# Mutating a minibinder against Ycf3

The target was photosystem I assembly protein Ycf3 from Blepharisma stoltei.

Target sequence: MECYKEAIRIDPNNAKTYNDIGDIFLNEERLEEAINHYNDAIRINPNCAIYYSNKGNALDGLGRREEAMECYKEATRIDPNDADAYNDIGTISHNEERYEEAIKHYNDAIRINPNKALYYTNKGNALFWLGRREEATECYKEVIRIDPNAVGAYYSINYLL

Starting binder sequence: MTRDEKKLFVYWAKYDQNPPYIQRRIIREVHRVLTGKDYDPNNPEDVAVWEKFYAEYLRLSLEAKEKYLQ

Here is the predicted structure of the unmutated complex.
């Protein structure tokens, strides 16, 4: 934190510095403080998709899901190849138990980056809740292919058997 | 080995690839199910409850991995 205070003193218009401070608060679960710093980053540079995605994460942590959704959508507008932003949109739908909608967005993330185990985990979980057990199992097998040490995927497959 | 315990392991399994701040949220939820009380990471008794749960989860998950690879 002290490095960032000095960075602000030297250059108070560096958007990345405010975003990095926001990330520290996010990791400490000080979510309102994280949002305030992400807003400072956005004010200085409104065309960085990452700042909106990070703000969305903090908003989702507070249960402010509609605001989080707007942030993630803005991130995809700025950078349509940011697979994580599509995955994040899917998790909002998923947490509202709209599992078929969530899967559509997870598929968007997978199309952009087919080698990130988290996207298949999330898709598999949504399929699990829909009762589509064979499809969920195939997603968890893909997790294992990408990361053979993803112990949760093995547990999940075994639970479904 | 209760049905509730098996479901709680599945619940944790869905988040074990998520960022640490999300994992900490899920840890609090798991602990409240197990004990009825809020999780305090500075309370050794609360930490011990979680560590026992997690050790059993890992044991079961590695057992599942062995079955899968056979």
């Amino acid at each position: 934190m002290e490095c960032y205070k000095e960075a602000i003193r030297i250059d108070p218009n560096n958007a990345k510095t405010y975003n990095d401070i926001g990330d520290i608060f996010l990791n400490e679960e000080r979510l309102e403080e994280a949002i305030n710093h992400y807003n400072d980053a956005i004010r200085i540079n409104p065309n960085c998709a990452i700042y909106y995605s990070n703000k969305g994460n903090a908003l989702d942590g507070l249960g402010r899901r509609e605001e989080a959704m707007e942030c993630y959508k803005e991130a995809t507008r700025i950078d349509p190849n940011d697979a994580d932003a599509y995955n994040d949109i899917g998790t909002i739908s998923h947490n509202e138990e709209r599992y078929e909608e969530a899967i559509k967005h997870y598929n968007d993330a997978i199309r952009i980056n087919p080698n990130k185990a988290l996207y298949y985990t999330n898709k598999g979980n949504a399929l699990f809740w829909l009762g589509r057990r064979e499809e969920a199992t195939e997603c968890y097998k893909e997790v294992i292919r990408i990361d053979p040490n993803a112990v949760g995927a093995y547990y999940s497959i075994n639970y479904l058997l | 080995m209760t049905r509730d315990e098996k479901k709680l392991f599945v619940y944790w399994a869905k988040y074990d690839q998520n960022p640490p701040y999300i994992q900490r949220r899920i840890i609090r939820e798991v602990h409240r199910v197990l004990t009825g009380k809020d999780y305090d990471p500075n309370n050794p008794e609360d930490v011990a409850v979680w560590e026992k749960f997690y050790a059993e989860y890992l044991r079961l998950s590695l057992e599942a991995k062995e079955k899968y690879l056979q």

All structures and binding effects described here were predicted by computation, and none was measured.

Step 1. The starting binder, the first reference, received tyrosine in place of Arg24, valine in place of Lys65 and glutamine in place of Lys67. The predicted effect was negative. Positions 24 and 65 lost hydrogen bonds to the target's Asn27 backbone and Asn149, respectively. These losses may have outweighed Gln67's new bond to target Asn158.

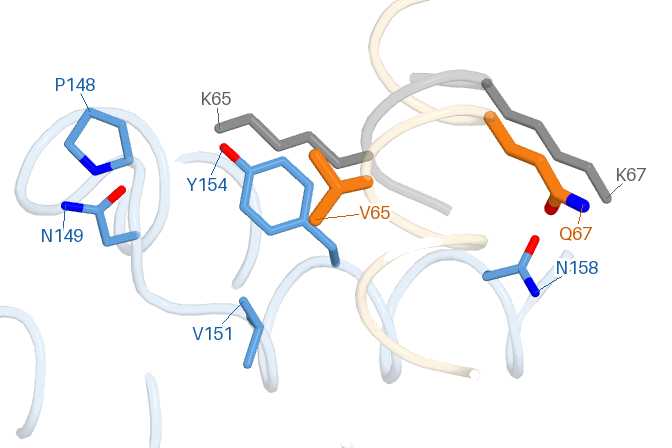
Valine in place of Lys65 and glutamine in place of Lys67 near target Asn149, Tyr154 and Asn158, with old side chains gray, new ones orange and target residues blue. Each close-up shows one of several predicted models, with close polar atoms joined by dashes; only those that persist from model to model count as bonds in the text.

Step 2. Tryptophan in place of Arg24, in helix 2, came out behind in the prediction. Arginine had hydrogen-bonded to the backbone of target Asn27, whereas tryptophan only grazed target Glu29. A flexible, positive side chain probably suited this acidic patch better than a ring.

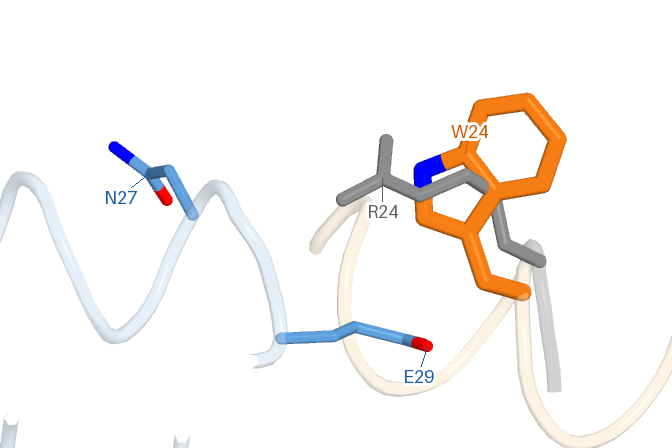
Tryptophan in place of Arg24, beside target Asn27 and Glu29.

Step 3. Arginine in place of Tyr68, in helix 3, gave a predicted loss. Tyrosine had rested against target Lys141, Ile144, Tyr154 and Ile157. Arginine gave up the isoleucines and brought its positive charge near that lysine, suggesting both poorer hydrophobic packing and repulsion.

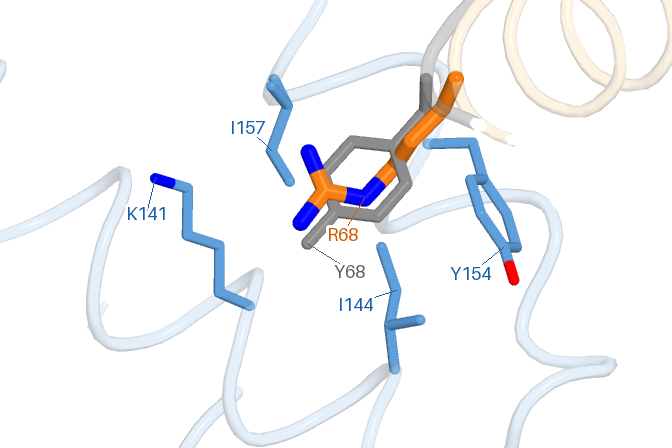
Arginine in place of Tyr68, with target Lys141, Ile144, Tyr154 and Ile157.

Step 4. Arginine in place of Lys7, in helix 1, left predicted binding essentially unchanged. Lysine had brushed target Tyr159, and arginine, with the same charge, made only glancing contact there and with target Trp129. The starting design remained the reference.

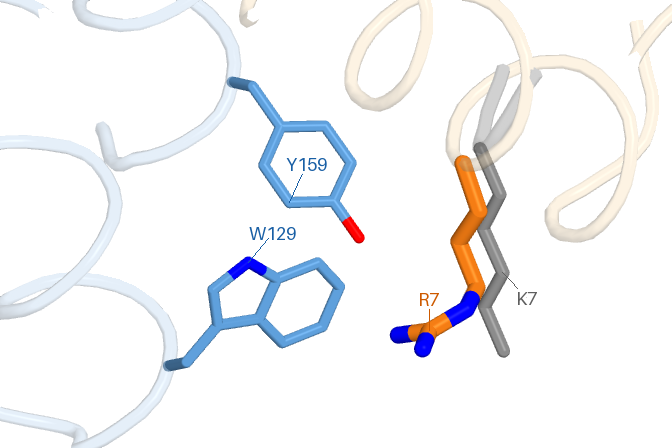
Arginine in place of Lys7, near target Trp129 and Tyr159.

Step 5. With methionine in place of Ser61, in helix 3, the design was predicted to bind much more weakly. Serine had sat against target Val151, and methionine also reached target Tyr155. The added contact did not explain the loss, though a larger residue may have crowded the site.

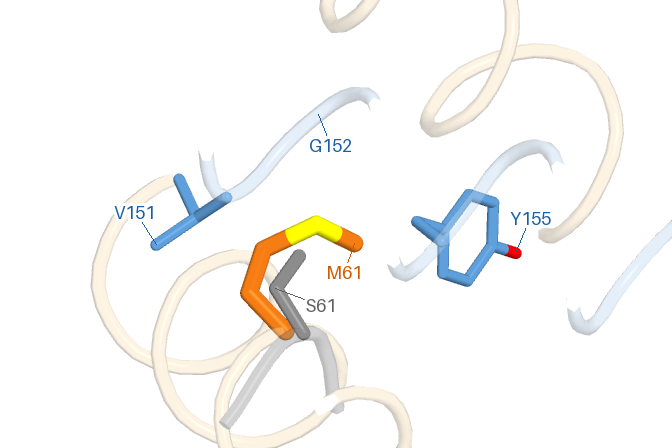
Methionine in place of Ser61, with target Val151, Gly152 and Tyr155.

Step 6. Glutamine in place of Asn18, in the loop after helix 1, produced a large predicted gain. Either amide only skimmed target Leu118, so local contacts offered no explanation. Elsewhere, binder Met1 settled against target Phe128 and Tyr159, and binder Arg3 formed a salt bridge with target Glu97, while binder Lys6, Phe9 and Val10 lost contact with target Tyr155. The longer side chain may have let helix 1 seat differently. This variant became the reference.

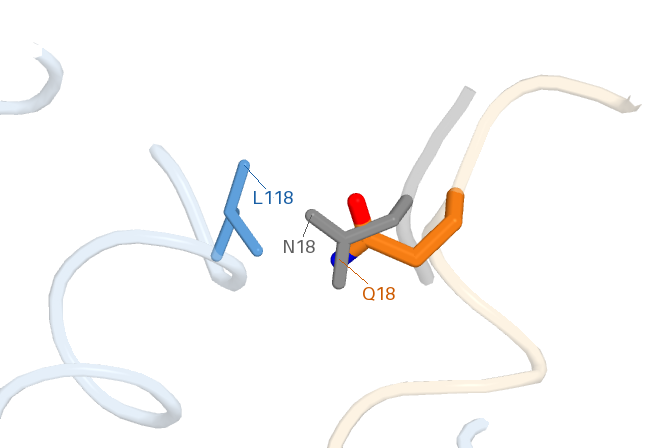
Glutamine in place of Asn18, near target Leu118.

Step 7. Tyrosine in place of Ala13, in helix 1, came out far behind in the prediction. The ring pressed against target Thr121, Asn125, Tyr140 and Gly152, which alanine had touched only lightly. Binder Met1 and Phe9 lost their packing with target Tyr159, as did binder Lys7 with target Trp129, suggesting that the bulk displaced the helix.

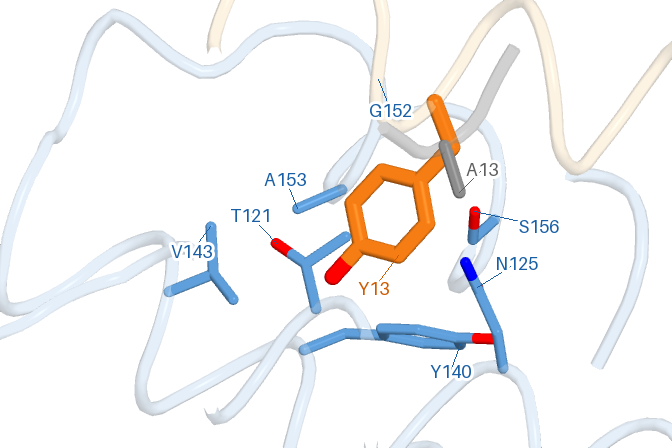
Tyrosine in place of Ala13, among target Thr121, Asn125, Tyr140 and Gly152.

Step 8. Asparagine in place of Arg24, glycine in place of Arg25 and alanine in place of Lys65 together caused a large predicted loss. The arginines' salt bridges to target Glu29 disappeared, although Asn24 hydrogen-bonded to it. Bonds to target Asn27 and Asn149 also went, and the binder shifted. Lost charge pairing was a plausible cause, as was glycine loosening helix 2, but neither was isolated.

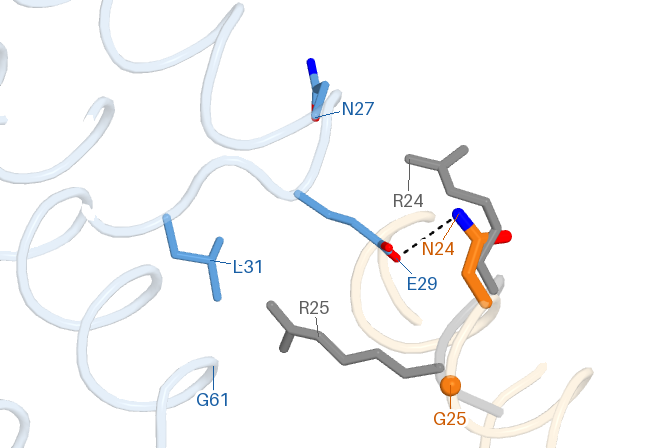
Asparagine in place of Arg24 and glycine in place of Arg25, near target Asn27 and Glu29.

Step 9. Glutamate in place of Leu62, in helix 3, made no appreciable difference to the prediction and was not kept. Neither side chain held a consistent contact with the target, which probably explained the tolerance for a new charge.

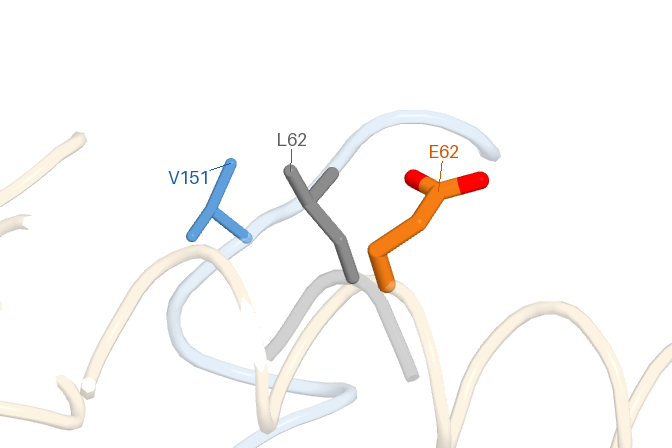
Glutamate in place of Leu62, with target Val151.

Step 10. The predicted effect of glutamate in place of Ala55 was neutral. This helix 3 position had no lasting contact with the target before or after, and the reference stood.

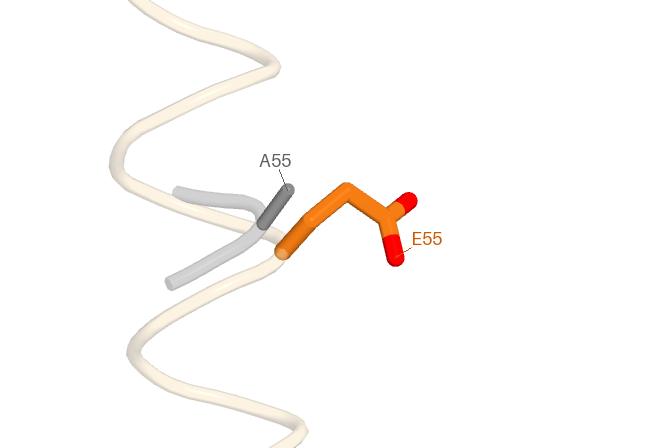
Glutamate in place of Ala55, with no target residue near enough to draw.

Step 11. Leucine in place of Phe9, in helix 1, had a negative predicted effect. Phenylalanine had nestled among target Phe128, Tyr140, Ser156, Tyr159 and Leu160, whereas leucine lay only against target Tyr155. The smaller side chain apparently could not fill this largely aromatic pocket.

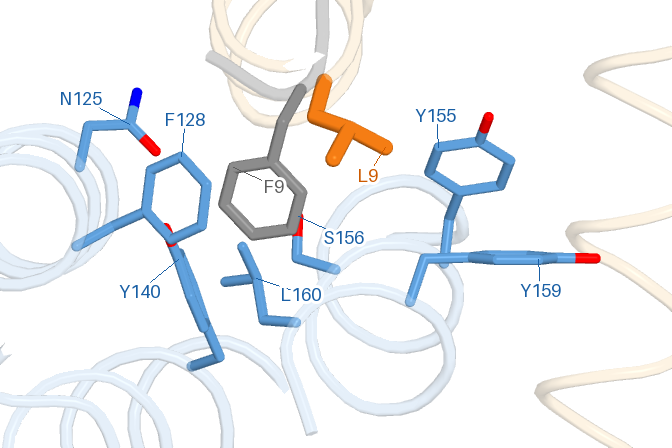
Leucine in place of Phe9, with target Phe128, Tyr140, Tyr155, Tyr159 and Leu160.

Step 12. Tyrosine in place of Arg3, in helix 1, came out about level in the prediction and was not retained. The salt bridge to target Glu97 became a hydrogen bond, and the ring lay against target Trp129, perhaps compensating for the lost charge.

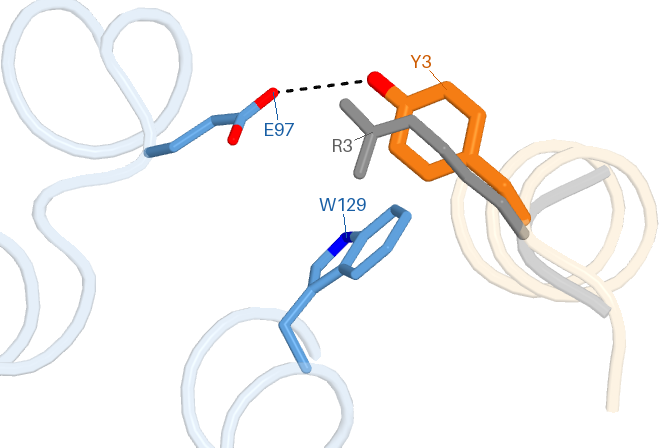
Tyrosine in place of Arg3, beside target Glu97 and Trp129.

Step 13. This step combined serine in place of Ala13, phenylalanine in place of Gln18 and glutamine in place of Ala64. The predicted effect was strongly negative. In the reference, Ala13 and Gln18 had made only light contact, while Ala64 sat against target Tyr154 and Asn158. The variant could not be placed reliably on the target, so its contacts could not explain the loss or implicate any one mutation.

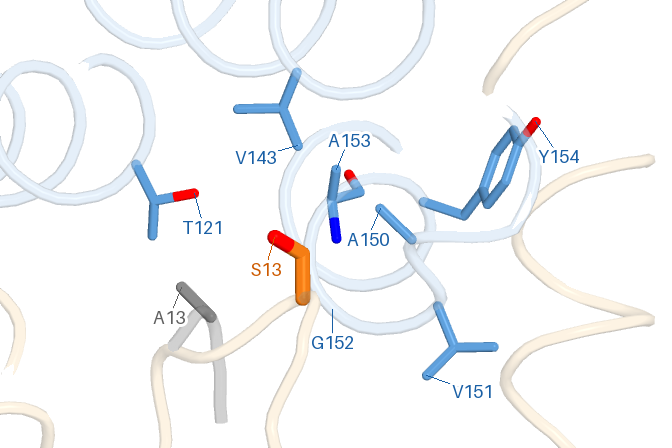
Serine in place of Ala13, overlaid on the reference pose near target Thr121, Val151 and Gly152.

Step 14. Proline in place of Val10, in helix 1, led to a predicted loss. It preserved valine's backbone hydrogen bond to target Asn125 and packing with target Asn125 and Trp129, but no longer lay against target Phe128. Binder Arg3, Lys7 and Asp16 also lost interactions, consistent with proline's tendency to distort helices.

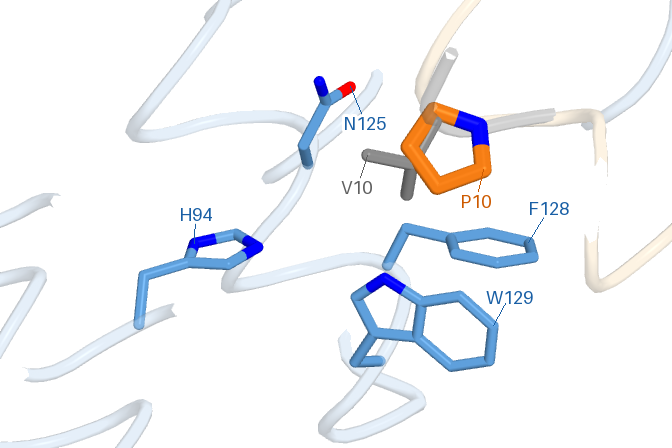
Proline in place of Val10, with target Asn125, Phe128 and Trp129.

Step 15. Asparagine in place of Lys6, glutamine in place of Lys14 and tyrosine in place of Gln17, all in helix 1, left the prediction about where it was. Positions 6 and 14 kept their contacts. Position 17 traded a hydrogen bond with target Thr121 for one with target Asp147 and gained packing with target Ala117 and Val143. Binder Asp16, however, lost its bonds to the target backbone, so the changes may have cancelled. None was kept.

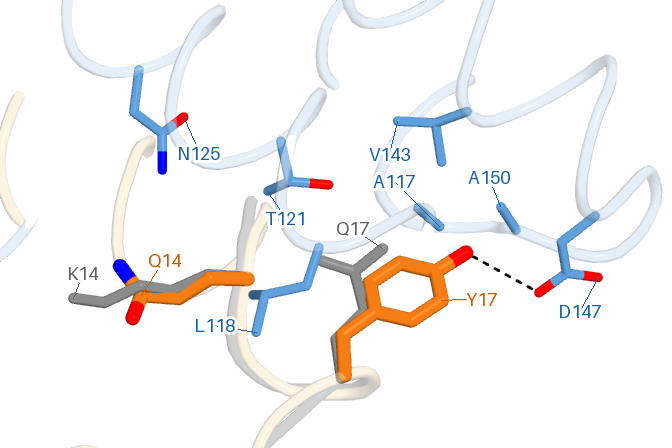
Tyrosine in place of Gln17 and glutamine in place of Lys14, near target Leu118, Thr121, Asn125 and Asp147.

Step 16. With leucine in place of Lys14, methionine in place of Tyr57 and glutamate in place of Leu62, the design was predicted to bind more tightly. Leu14 packed against target Thr121, which lysine had merely brushed. Met57, in helix 3, kept tyrosine's contact with target Tyr155 but gave up those with target Val151 and Gly152. Glu62 scarcely reached the target and had been neutral alone in step 9, so the gain more likely involved position 14, position 57 or both. All three mutations entered the new reference.

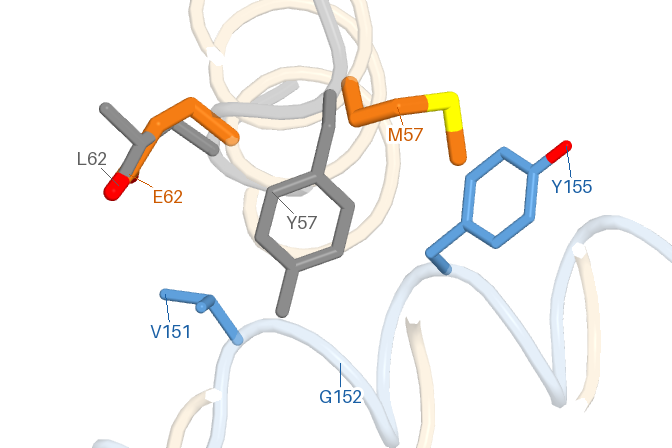
Methionine in place of Tyr57 and glutamate in place of Leu62, with target Val151, Gly152 and Tyr155.

Step 17. Glutamate in place of Val10, isoleucine in place of Ser61 and arginine in place of Tyr68 came out far behind in the prediction. Glu10 exchanged valine's packing against aromatic rings for hydrogen bonds to target His94 and Trp129. Ile61 reached beyond target Val151 to Tyr154 and Tyr155, while Arg68 only grazed target Ile144 and Tyr154, where tyrosine had packed. Steps 5 and 3 made positions 61 and 68 plausible culprits.

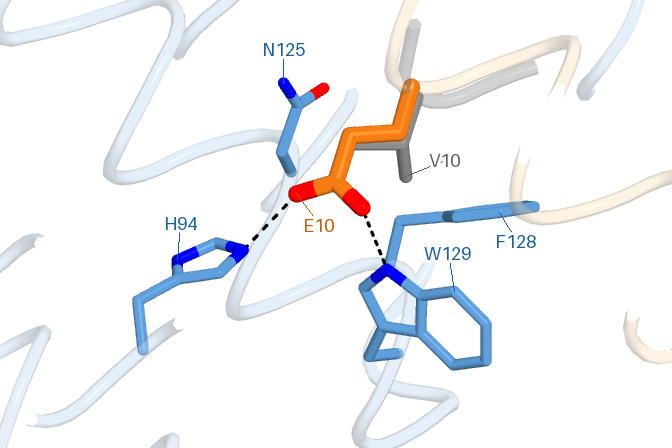
Glutamate in place of Val10, near target His94, Asn125, Phe128 and Trp129.

Step 18. Histidine in place of Met1, at the binder's amino terminus, brought no clear predicted gain or loss and was not adopted. It stayed against target Tyr159 and added a hydrogen bond there, possibly offsetting the lost packing with target Phe128.

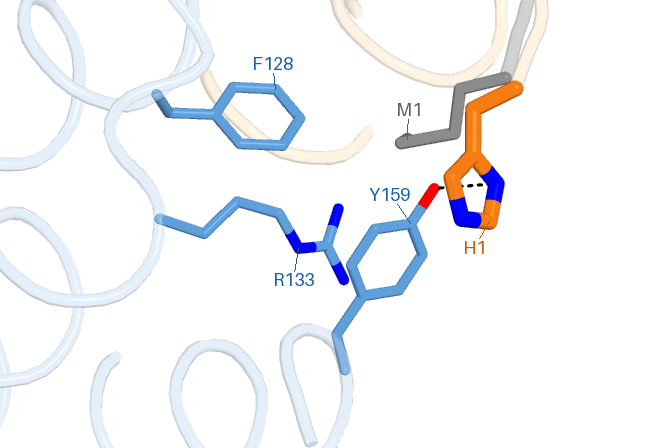
Histidine in place of Met1, with target Phe128, Arg133 and Tyr159.

Step 19. Glutamate in place of Val10, this time alone, had a neutral predicted effect, leaving the reference unchanged. Hydrogen bonds to target His94 and Trp129 apparently made up for lost contact with target Phe128. The loss in step 17 therefore probably depended on one or both of the other mutations.

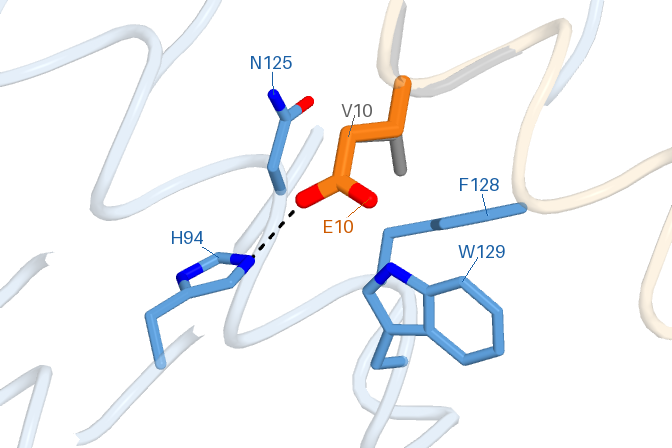
Glutamate in place of Val10, with target His94, Asn125, Phe128 and Trp129.

The best design was that of step 16, carrying glutamine in place of Asn18 from step 6, along with leucine in place of Lys14, methionine in place of Tyr57 and glutamate in place of Leu62. It came out far ahead of the start in the prediction, with a confidently modelled interface.

Final binder sequence: MTRDEKKLFVYWALYDQQPPYIQRRIIREVHRVLTGKDYDPNNPEDVAVWEKFYAEMLRLSEEAKEKYLQ

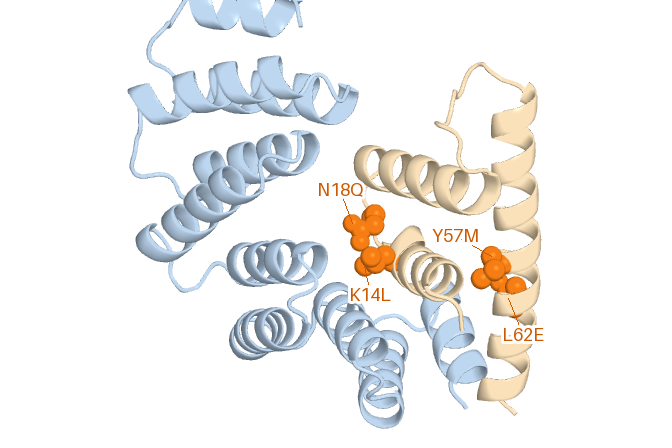
The final complex, with the target pale blue, the binder pale orange and side chains that differ from the start as orange spheres.

The predictions favored a binder with aromatic anchors: Phe9 in the pocket around target Phe128 and Tyr159, and Tyr68 against target Ile144, Tyr154 and Ile157. They also favored arginine at binder position 24, facing target Asn27 and Glu29, and small residues at binder positions 13 and 61. Glutamine at loop position 18 gave the largest predicted gain, apparently indirectly, while Leu14 and Met57 were supported only as part of a combination. Binder position 10 accepted valine or glutamate, and positions 1, 3, 7, 55 and 62 tolerated the mutations tried. The predictions argued against replacing the aromatic anchors, removing positive charge from helix 2, adding bulk at position 13 or 61, and putting proline at position 10.